A nanobody against a DNA methylase domain protein, substitution by substitution

The starting design is a 114-residue nanobody that meets its target, a DNA methylase adenine-specific domain-containing protein, with both its framework and its CDR loops. All structures and changes in binding described here are computational predictions, not measurements.

Target sequence: MKRDFALIKPNAETGEHEVMTITLFDNPTEADMAARAIYGATAYAKESSQYDVQLPAIVKEGTFYNYKMKELRGEDGKLSFVRVGETPAEYIPTPAEQIAELKKRNEELEEVLDQLVLKSLGGA

Starting nanobody: QVQLQESGGGLVQAGGSLRLSCAASGSNFSDDVMGWYRQAPGKQREFVAISNGDDTIIAGSVKGRFTISRDNAKNTVYLQMNSLEPEDTAVYYCNVFYDNRFYWGQGTQVTVSA

Predicted starting complex, target first:
């Protein structure tokens, strides 16, 4: 099954690991090879299928961050965009993870109901 | 001005072959990475093949059926597609990575009928 991979190029001037593109690849080895073939020996791939990565984006400490951009109007009236920060890309859980979380919540709710029943029986 | 123009797409029956061409202009790209990608309706764009001159990388799903080649004298990259299957149906795009950005062609439709 093909998965989304971000191809990442470290910027030697800033030290930032810039996300250059996101593309479907068959596996991580294929994506890594493509990253290095396109962007050079320091480039690499990181699977992005479970994160809401929105370019422009970076990888920092193994985590995807989306840039926060602000529109600026220059003295000549031209619009430009500047980066004002970054926010972690949102995690997208798999269906299996969503089912496991719902089961956990059901178990917790059943515990709460059991305690309420016990409290009602004993609370007189 | 960098321009890419794909050609060679069309309708073909399963098991058939097509050869796509991508003519580039605006610079000499013999030292630049050129590649092929495809996008089927309702799906994300996926990697097919790239060439950086000496090395090629072919997507595992088409390895053995598709071959990328380039003619640097013509500033052209090719995709030879053999043993075509209906799941190969897509718009095929070529690109080049130049001046720290991708330039894309307009795409050429490949339709493989059962």
């Amino acid at each position: 099954m093909k998965r989304d991979f971000a191809l990442i190029k470290p910027n030697a001037e800033t030290g930032e690991h810039e996300v250059m593109t996101i593309t479907l690849f068959d596996n991580p080895t294929e994506a890594d090879m493509a990253a290095r073939a396109i962007y050079g020996a320091t480039a690499y791939a990181k699977e992005s299928s479970q994160y809401d990565v929105q370019l422009p984006a970076i990888v920092k400490e193994g985590t995807f961050y989306n840039y926060k951009m602000k529109e600026l109007r220059g003295e000549d009236g031209k619009l430009s965009f500047v980066r004002v920060g970054e926010t972690p890309a949102e995690y997208i859980p798999t269906p299996a993870e969503q089912i496991a979380e719902l089961k956990k919540r059901n178990e917790e709710l059943e515990e709460v109901l059991d305690q309420l029943v016990l409290k009602s029986l004993g609370g007189a | 001005q960098v321009q890419l123009q794909e050609s060679g797409g069309g309708l073909v029956q399963a098991g058939g072959s097509l050869r796509l061409s991508c003519a580039a202009s605006g610079s000499n790209f013999s030292d630049d990475v050129m590649g092929w990608y495809r996008q089927a309706p309702g799906k994300q764009r996926e990697f097919v093949a790239i060439s950086n001159g000496d090395d090629t990388i072919i997507a595992g799903s088409v390895k053995g059926r598709f071959t990328i080649s380039r003619d640097n004298a013509k500033n052209t990259v090719y995709l030879q597609m053999n043993s075509l299957e209906p799941e190969d149906t897509a718009v095929y795009y070529c690109n080049v990575f130049y001046d720290n950005r991708f330039y894309w062609g307009q795409g050429t439709q490949v339709t493989v009928s059962a």

Residues are numbered sequentially along each chain, not by an antibody scheme. The framework lies along a target strand, where nanobody Arg45 and Phe47 form backbone hydrogen bonds with target Leu24. Nearby, nanobody Glu46 makes a salt bridge with target Lys2. The CDRs cover a target helix bearing Met33, Ala34, Ala37, Ile38 and Tyr39. Each round alters the running best, and every substitution is in the nanobody.

Q: What does Asp55Met/Asn100Asp do to the starting design? Asp55 in CDR2 has no lasting contact with the target, and Asn100 in CDR3 hydrogen-bonds to target Lys9.

A: The predicted effect is positive, and the pair becomes the running best. Met55 rests against target Ala37, while Asp100 forms a salt bridge with Lys9. Both the added nonpolar contact and the charge pairing could help, but their shares cannot be separated.

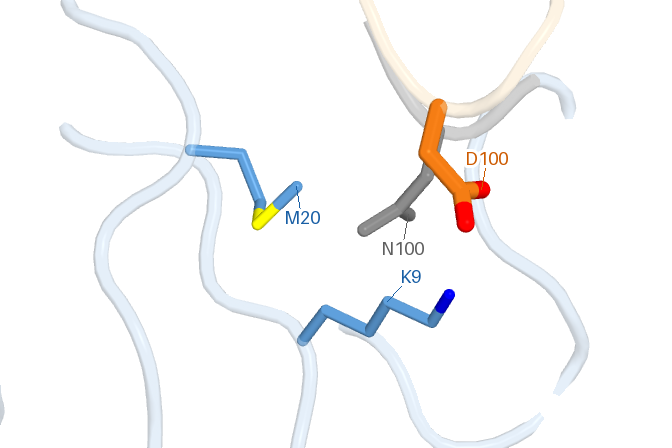
Asn100Asp beside target Lys9 and Met20, with the old side chain gray, the new one orange and target residues blue. These views use one predicted model apiece and draw its polar contacts as dashes; a bond that most other predictions lack is treated as absent in the text.

Q: Phe97 in CDR3 lies against target Ile38 and Tyr39. What happens with Phe97Asp?

A: The predicted effect is strongly negative, and the variant cannot be placed reliably on the target. Aspartate probably fails to replace the ring's broad nonpolar surface, and its charge would be costly to bury there. Phe97 stays.

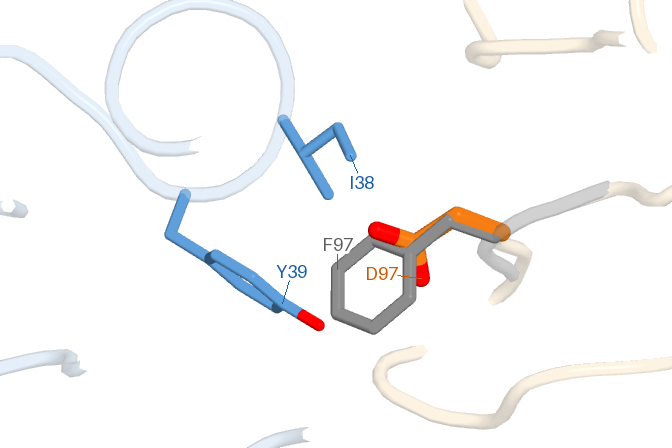
Phe97Asp, overlaid on the earlier design's pose, with target Ile38 and Tyr39.

Q: How does Phe97Trp fare, replacing the ring that meets target Ile38 and Tyr39 with a larger one?

A: Here the predicted effect is neutral, so the running best is unchanged. Trp97 keeps those contacts and also reaches target Met20. The site seems to have room for more bulk without rewarding it.

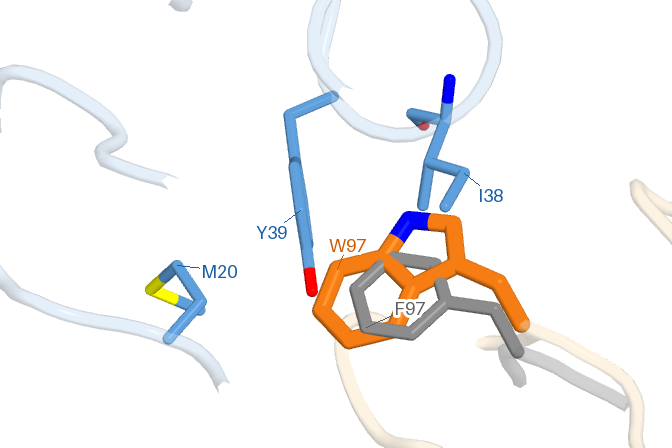
Phe97Trp among target Met20, Ile38 and Tyr39.

Q: Ile57 in CDR2 touches Met33 on the target helix. What comes of trimming it with Ile57Val?

A: This has a positive predicted effect and is carried forward. Val57 still touches Met33, and hydrogen bonds appear elsewhere, from nanobody Gln44 to target Asp4 and from nanobody Asn52 to the backbone of target Ala37. The loop may settle a little differently, though the contact at position 57 does not itself explain the gain.

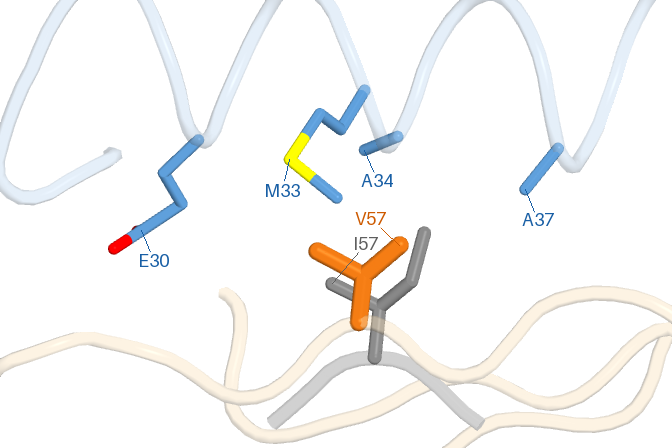
Ile57Val facing target Glu30, Met33, Ala34 and Ala37.

Q: What about Phe97Tyr, which adds a hydroxyl to the ring lying against target Ile38 and Tyr39?

A: The predicted effect is negligible, and Phe97 remains. Tyr97 meets the same residues, while the hydrogen bond from nanobody Gln44 to target Asp4 disappears. The aromatic ring seems to do the work, with the hydroxyl merely tolerated.

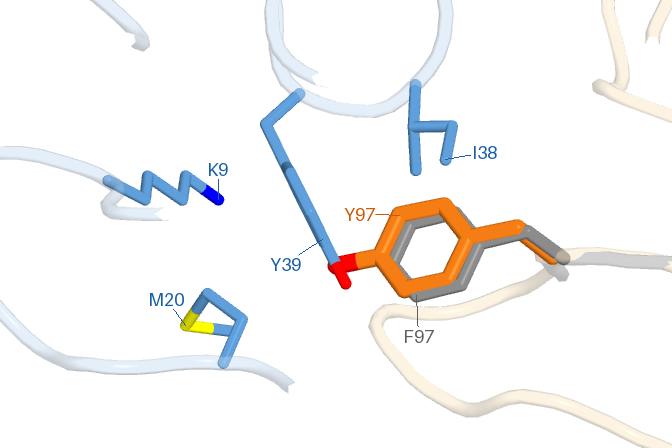
Phe97Tyr with target Lys9, Met20, Ile38 and Tyr39.

Q: Asn52 in CDR2 hydrogen-bonds to the backbone of target Ala37, and Phe97 covers target Ile38 and Tyr39. What follows from Asn52Tyr/Phe97Glu?

A: A large negative effect is predicted, with no dependable binding arrangement, and the pair is dropped. Glutamate puts an acid where aspartate fared badly, which could be enough. Tyrosine might also disrupt the hydrogen bond at position 52, but neither substitution is tested alone.

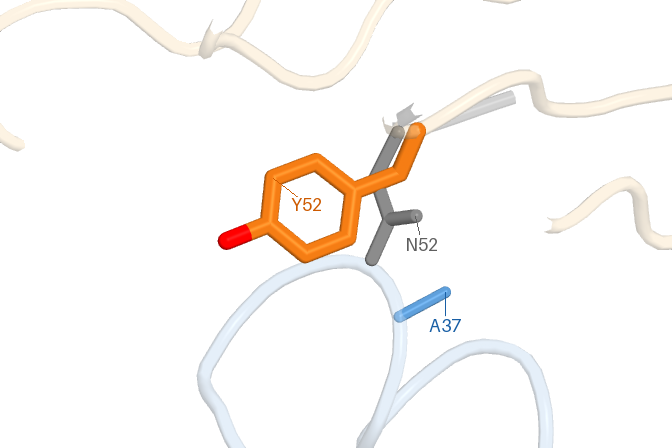
Asn52Tyr near target Ala37, overlaid on the earlier design's pose.

Q: Ile58 in CDR2 only grazes target Glu30. What is the result of Ile58Phe?

A: The predicted effect is sharply negative, so Ile58 is kept. Phe58 also just brushes Glu30, leaving the loss unexplained by contacts. One possibility is that the ring disturbs the nanobody's own structure near Gly60 and Ser61, which hydrogen-bond to the target.

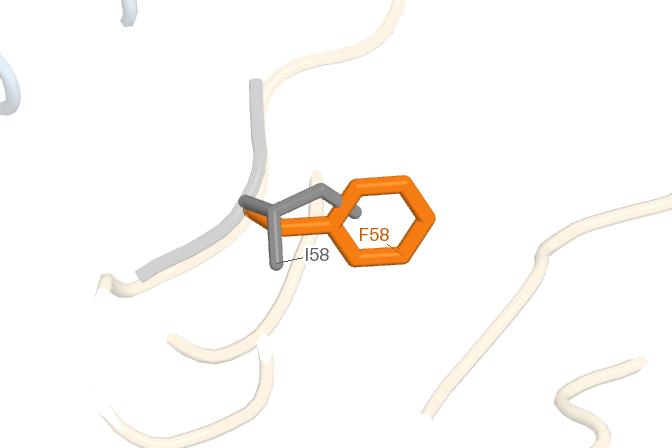
Ile58Phe, with no target residue near enough to draw.

Q: Val57 sits against target Met33. How does Val57Leu compare?

A: Its predicted effect is roughly nil, and Val57 stays. Leu57 touches target Met33 and Ala34, and nanobody Arg45 regains its backbone hydrogen bond with target Leu24. Meanwhile, nanobody Gln44, Asn52 and Ser61 lose hydrogen bonds to target Asp4, Ala37 and Asp26, respectively, so gains and losses may cancel. Since leucine is as large as isoleucine, size alone cannot account for the preferences here.

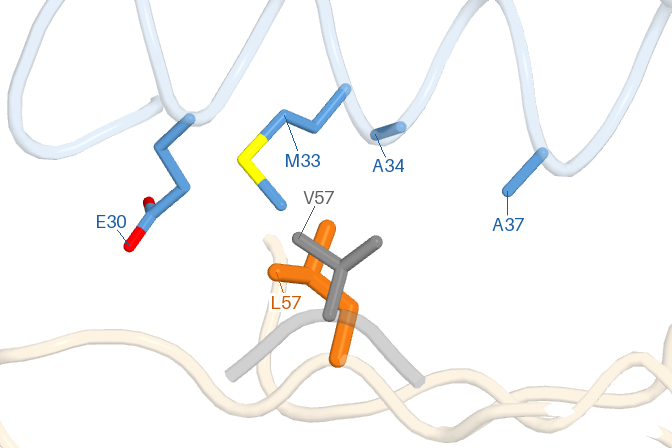
Val57Leu alongside target Glu30, Met33, Ala34 and Ala37.

Q: Arg101 in CDR3 makes no persistent contact with the target. What does Arg101Leu bring?

A: It brings a negative predicted effect and is set aside. Leu101 does not engage the target either, so the contacts offer no explanation. Arginine may influence the loop's shape or the overall charge, or simply suit an exposed position better.

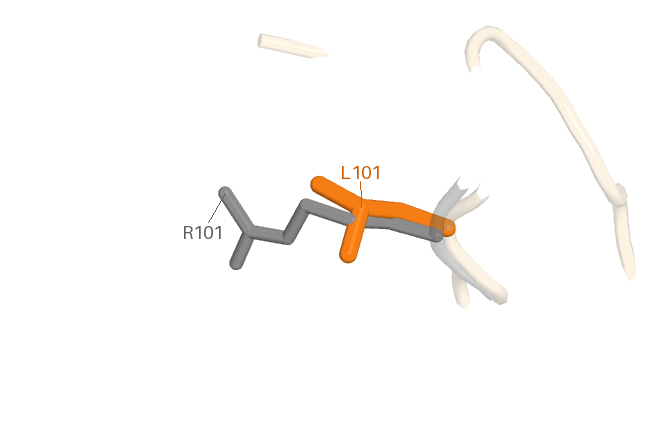
Arg101Leu, with no target residue within drawing range.

Q: Val33 in CDR1 touches target Ile38, and Phe97 touches both Ile38 and Tyr39. What happens with Val33Met/Phe97Leu?

A: The predicted effect is heavily negative, no trustworthy complex emerges, and neither substitution is kept. Both new residues are nonpolar, which suggests that shape matters around Ile38 as well as greasiness. Methionine may crowd the site, or leucine may cover it less well than a ring; this round cannot say which.

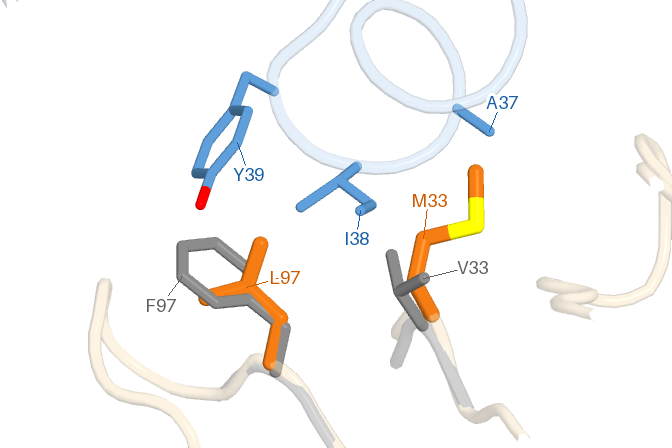
Val33Met/Phe97Leu by target Ala37, Ile38 and Tyr39, overlaid on the earlier design's pose.

Q: What does Val33Pro do in place of the valine that touches target Ile38?

A: The predicted effect is positive, and Pro33 joins the running best. It contacts target Ala37 as well as Ile38. Nanobody Met55 now reaches target Arg36, although nanobody Ile50 loses touch with target Ala34. Proline's compact ring probably fits the helix surface well and may also steady CDR1.

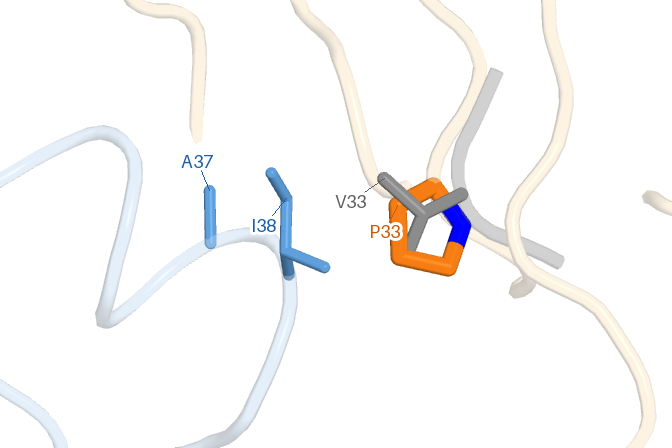
Val33Pro against target Ala37 and Ile38.

Q: With Pro33 in place, Phe97 still meets target Ile38 and Tyr39. How does Phe97Tyr do in this setting?

A: No appreciable effect is predicted, and the running best stands. Tyr97 holds the same contacts, so the neighboring proline appears to create no use for the hydroxyl.

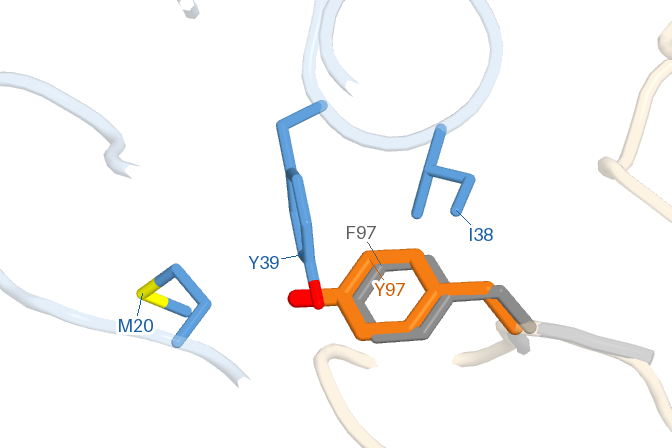
Phe97Tyr next to target Met20, Ile38 and Tyr39.

Q: Thr56 in CDR2 lightly brushes target Met33, while Phe97 rests on target Ile38 and Tyr39. What is the effect of Thr56Ser/Phe97Tyr?

A: It is predicted to be neutral, and the pair is not adopted. Ser56 has no regular target contact, Tyr97 keeps the ring's partners, and nanobody Met55 slips away from target Arg36. Those lost contacts seem to be of little consequence.

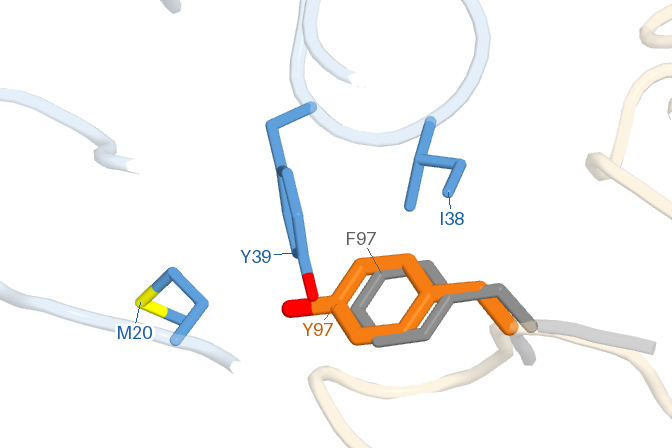
The Phe97Tyr part of the pair, with target Met20, Ile38 and Tyr39.

Q: What about Asp54Glu/Phe97Tyr? Asp54 in CDR2 has no stable partner on the target, and Phe97 has Ile38 and Tyr39.

A: The predicted effect is negligible, leaving the running best as it is. Glu54 finds no partner, and Tyr97 sits against the same residues. Both substitutions largely preserve the original chemistry, which likely explains the result.

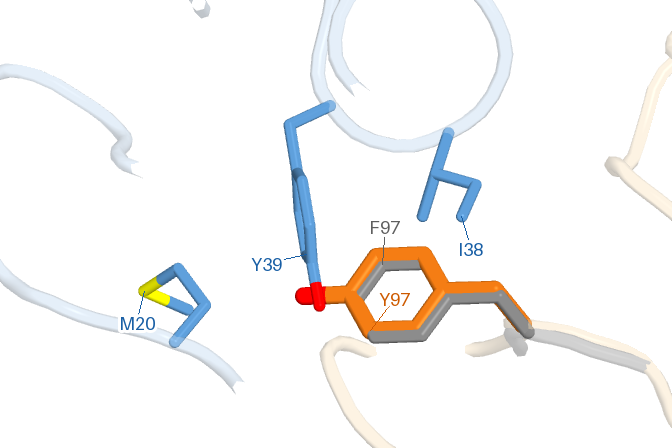
Phe97Tyr from this pair, shown with target Met20, Ile38 and Tyr39.

Q: Phe97 contacts target Ile38 and Tyr39, whereas nearby Asp99 in CDR3 has no sustained contact. How does Phe97Tyr/Asp99Asn turn out?

A: The pair is neutral in its predicted effect and is not kept. Tyr97 maintains the aromatic contacts and Asn99 stays clear of the target, so the interface seems little altered.

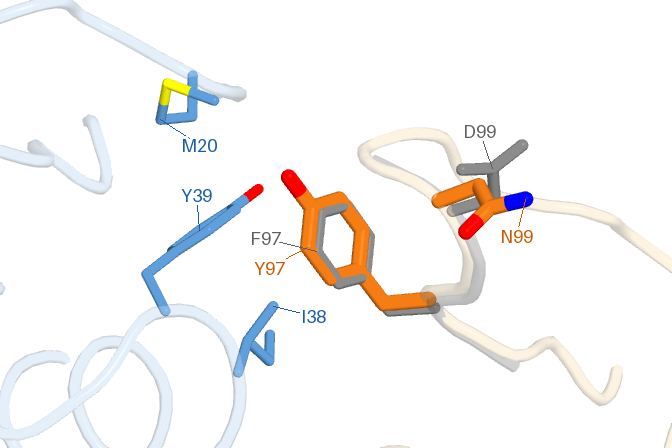
Phe97Tyr/Asp99Asn with target Met20, Ile38 and Tyr39.

Q: What does Asp99Asn do alone, removing a charge that has no target partner?

A: Essentially no effect is predicted, and Asp99 remains. Asn99 makes no lasting contact either. This suggests that the preceding pair was not hiding a gain offset by a loss.

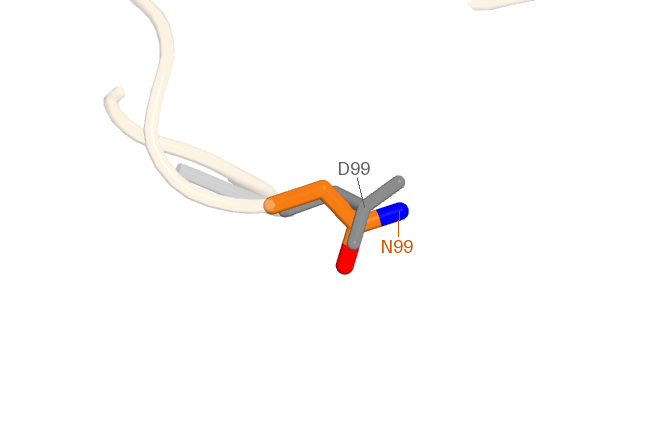
Asp99Asn, with no target residue close enough to show.

Q: And how does Asp54Glu fare on its own, at a position that does not engage the target?

A: The predicted effect is neutral, so Asp54 stays. Glu54 still reaches no steady partner, and an extra methylene with the same charge apparently matters little.

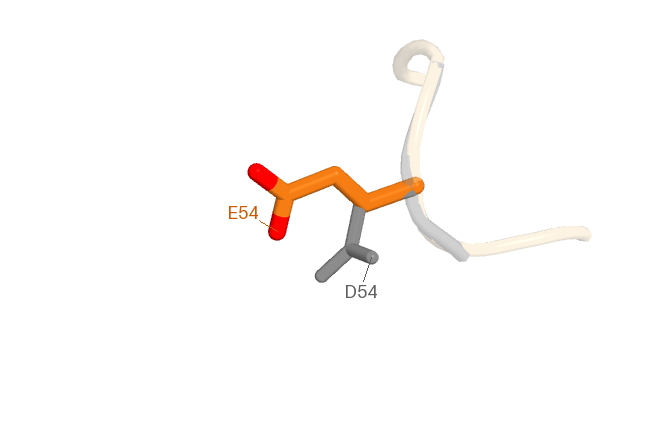
Asp54Glu, with no target residue near enough to appear.

Q: Asn28 in CDR1 has no consistent contact with the target. What comes of Asn28Asp?

A: The predicted effect is insignificant, and the substitution is left out. Asp28 also stays off the target, so its charge presumably has nothing there to pair with or repel.

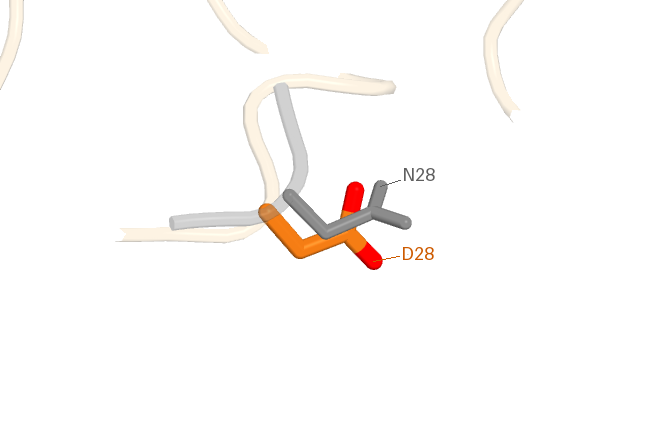
Asn28Asp, with no target residue close enough to draw.

Q: Phe102 in CDR3 presses against target Ile38 and Tyr39. What does Phe102Val do?

A: A negative effect is predicted, and Phe102 is retained. Val102 only skims target Thr21 and Tyr39. Nanobody Pro33 loses target Ala37, and nanobody Met55 loses target Met33 and Arg36. Nanobody Phe97 picks up target Lys9 and Met20, and Arg45 its backbone hydrogen bond to target Leu24, evidently without making up the difference. Valine is probably too small to cover this patch, letting the nanobody shift on the helix.

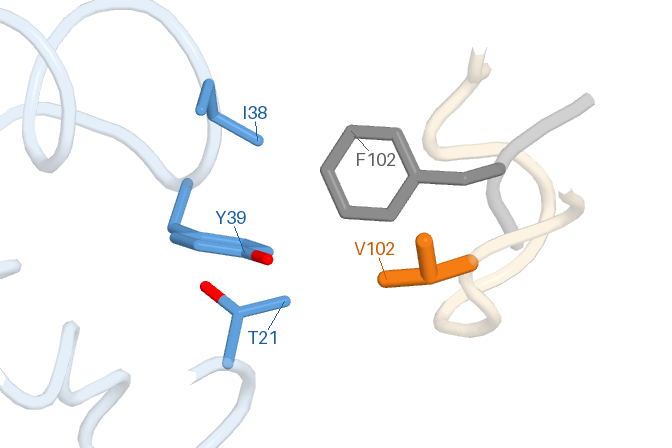
Phe102Val near target Thr21, Ile38 and Tyr39.

The best design overall carries Val33Pro/Asp55Met/Ile57Val/Asn100Asp. Its predicted binding is far better than that of the starting design, and its interface is modelled with confidence.

Final nanobody: QVQLQESGGGLVQAGGSLRLSCAASGSNFSDDPMGWYRQAPGKQREFVAISNGDMTVIAGSVKGRFTISRDNAKNTVYLQMNSLEPEDTAVYYCNVFYDDRFYWGQGTQVTVSA

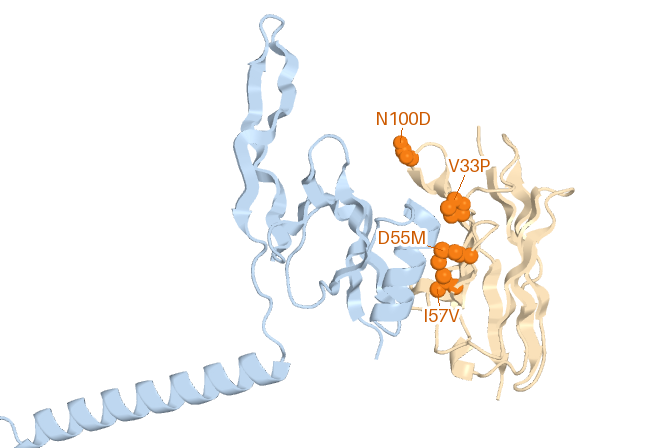
The whole final complex, with the target pale blue, the nanobody pale orange and the side chains that differ from the start as orange spheres.

What does this target want from a binder? Above all, the predictions favor well-fitted nonpolar cover for its helix. Target Ile38 and Tyr39 are best served by aromatic rings on the nanobody: Phe, Tyr or Trp at position 97, and Phe rather than Val at 102. Compact Pro33 suits target Ala37 and Ile38, while Val or Leu at 57 suits target Met33. Nanobody Met55 lies along target Met33, Arg36 and Ala37. It arrives together with Asp100, whose salt bridge to target Lys9 is not among the final contacts, so the separate value of each remains uncertain.

The framework supplies polar anchors, none of them tested by substitution. Nanobody Phe47 pairs its backbone with target Leu24, Glu46 forms a salt bridge with target Lys2, and Gly60 and Ser61 hydrogen-bond to target Asp26. Nanobody Arg38 remains close to the like charge of target Lys2, at an unknown cost.

The predictions argue against an acid at nanobody position 97, a small side chain at 102, and the pairs Val33Met/Phe97Leu and Asn52Tyr/Phe97Glu. They also favor keeping Ile58 over Phe and Arg101 over Leu, although neither has much direct contact with the target. Conservative substitutions at nanobody positions 28, 54, 56 and 99 are predicted to be tolerated but to add nothing.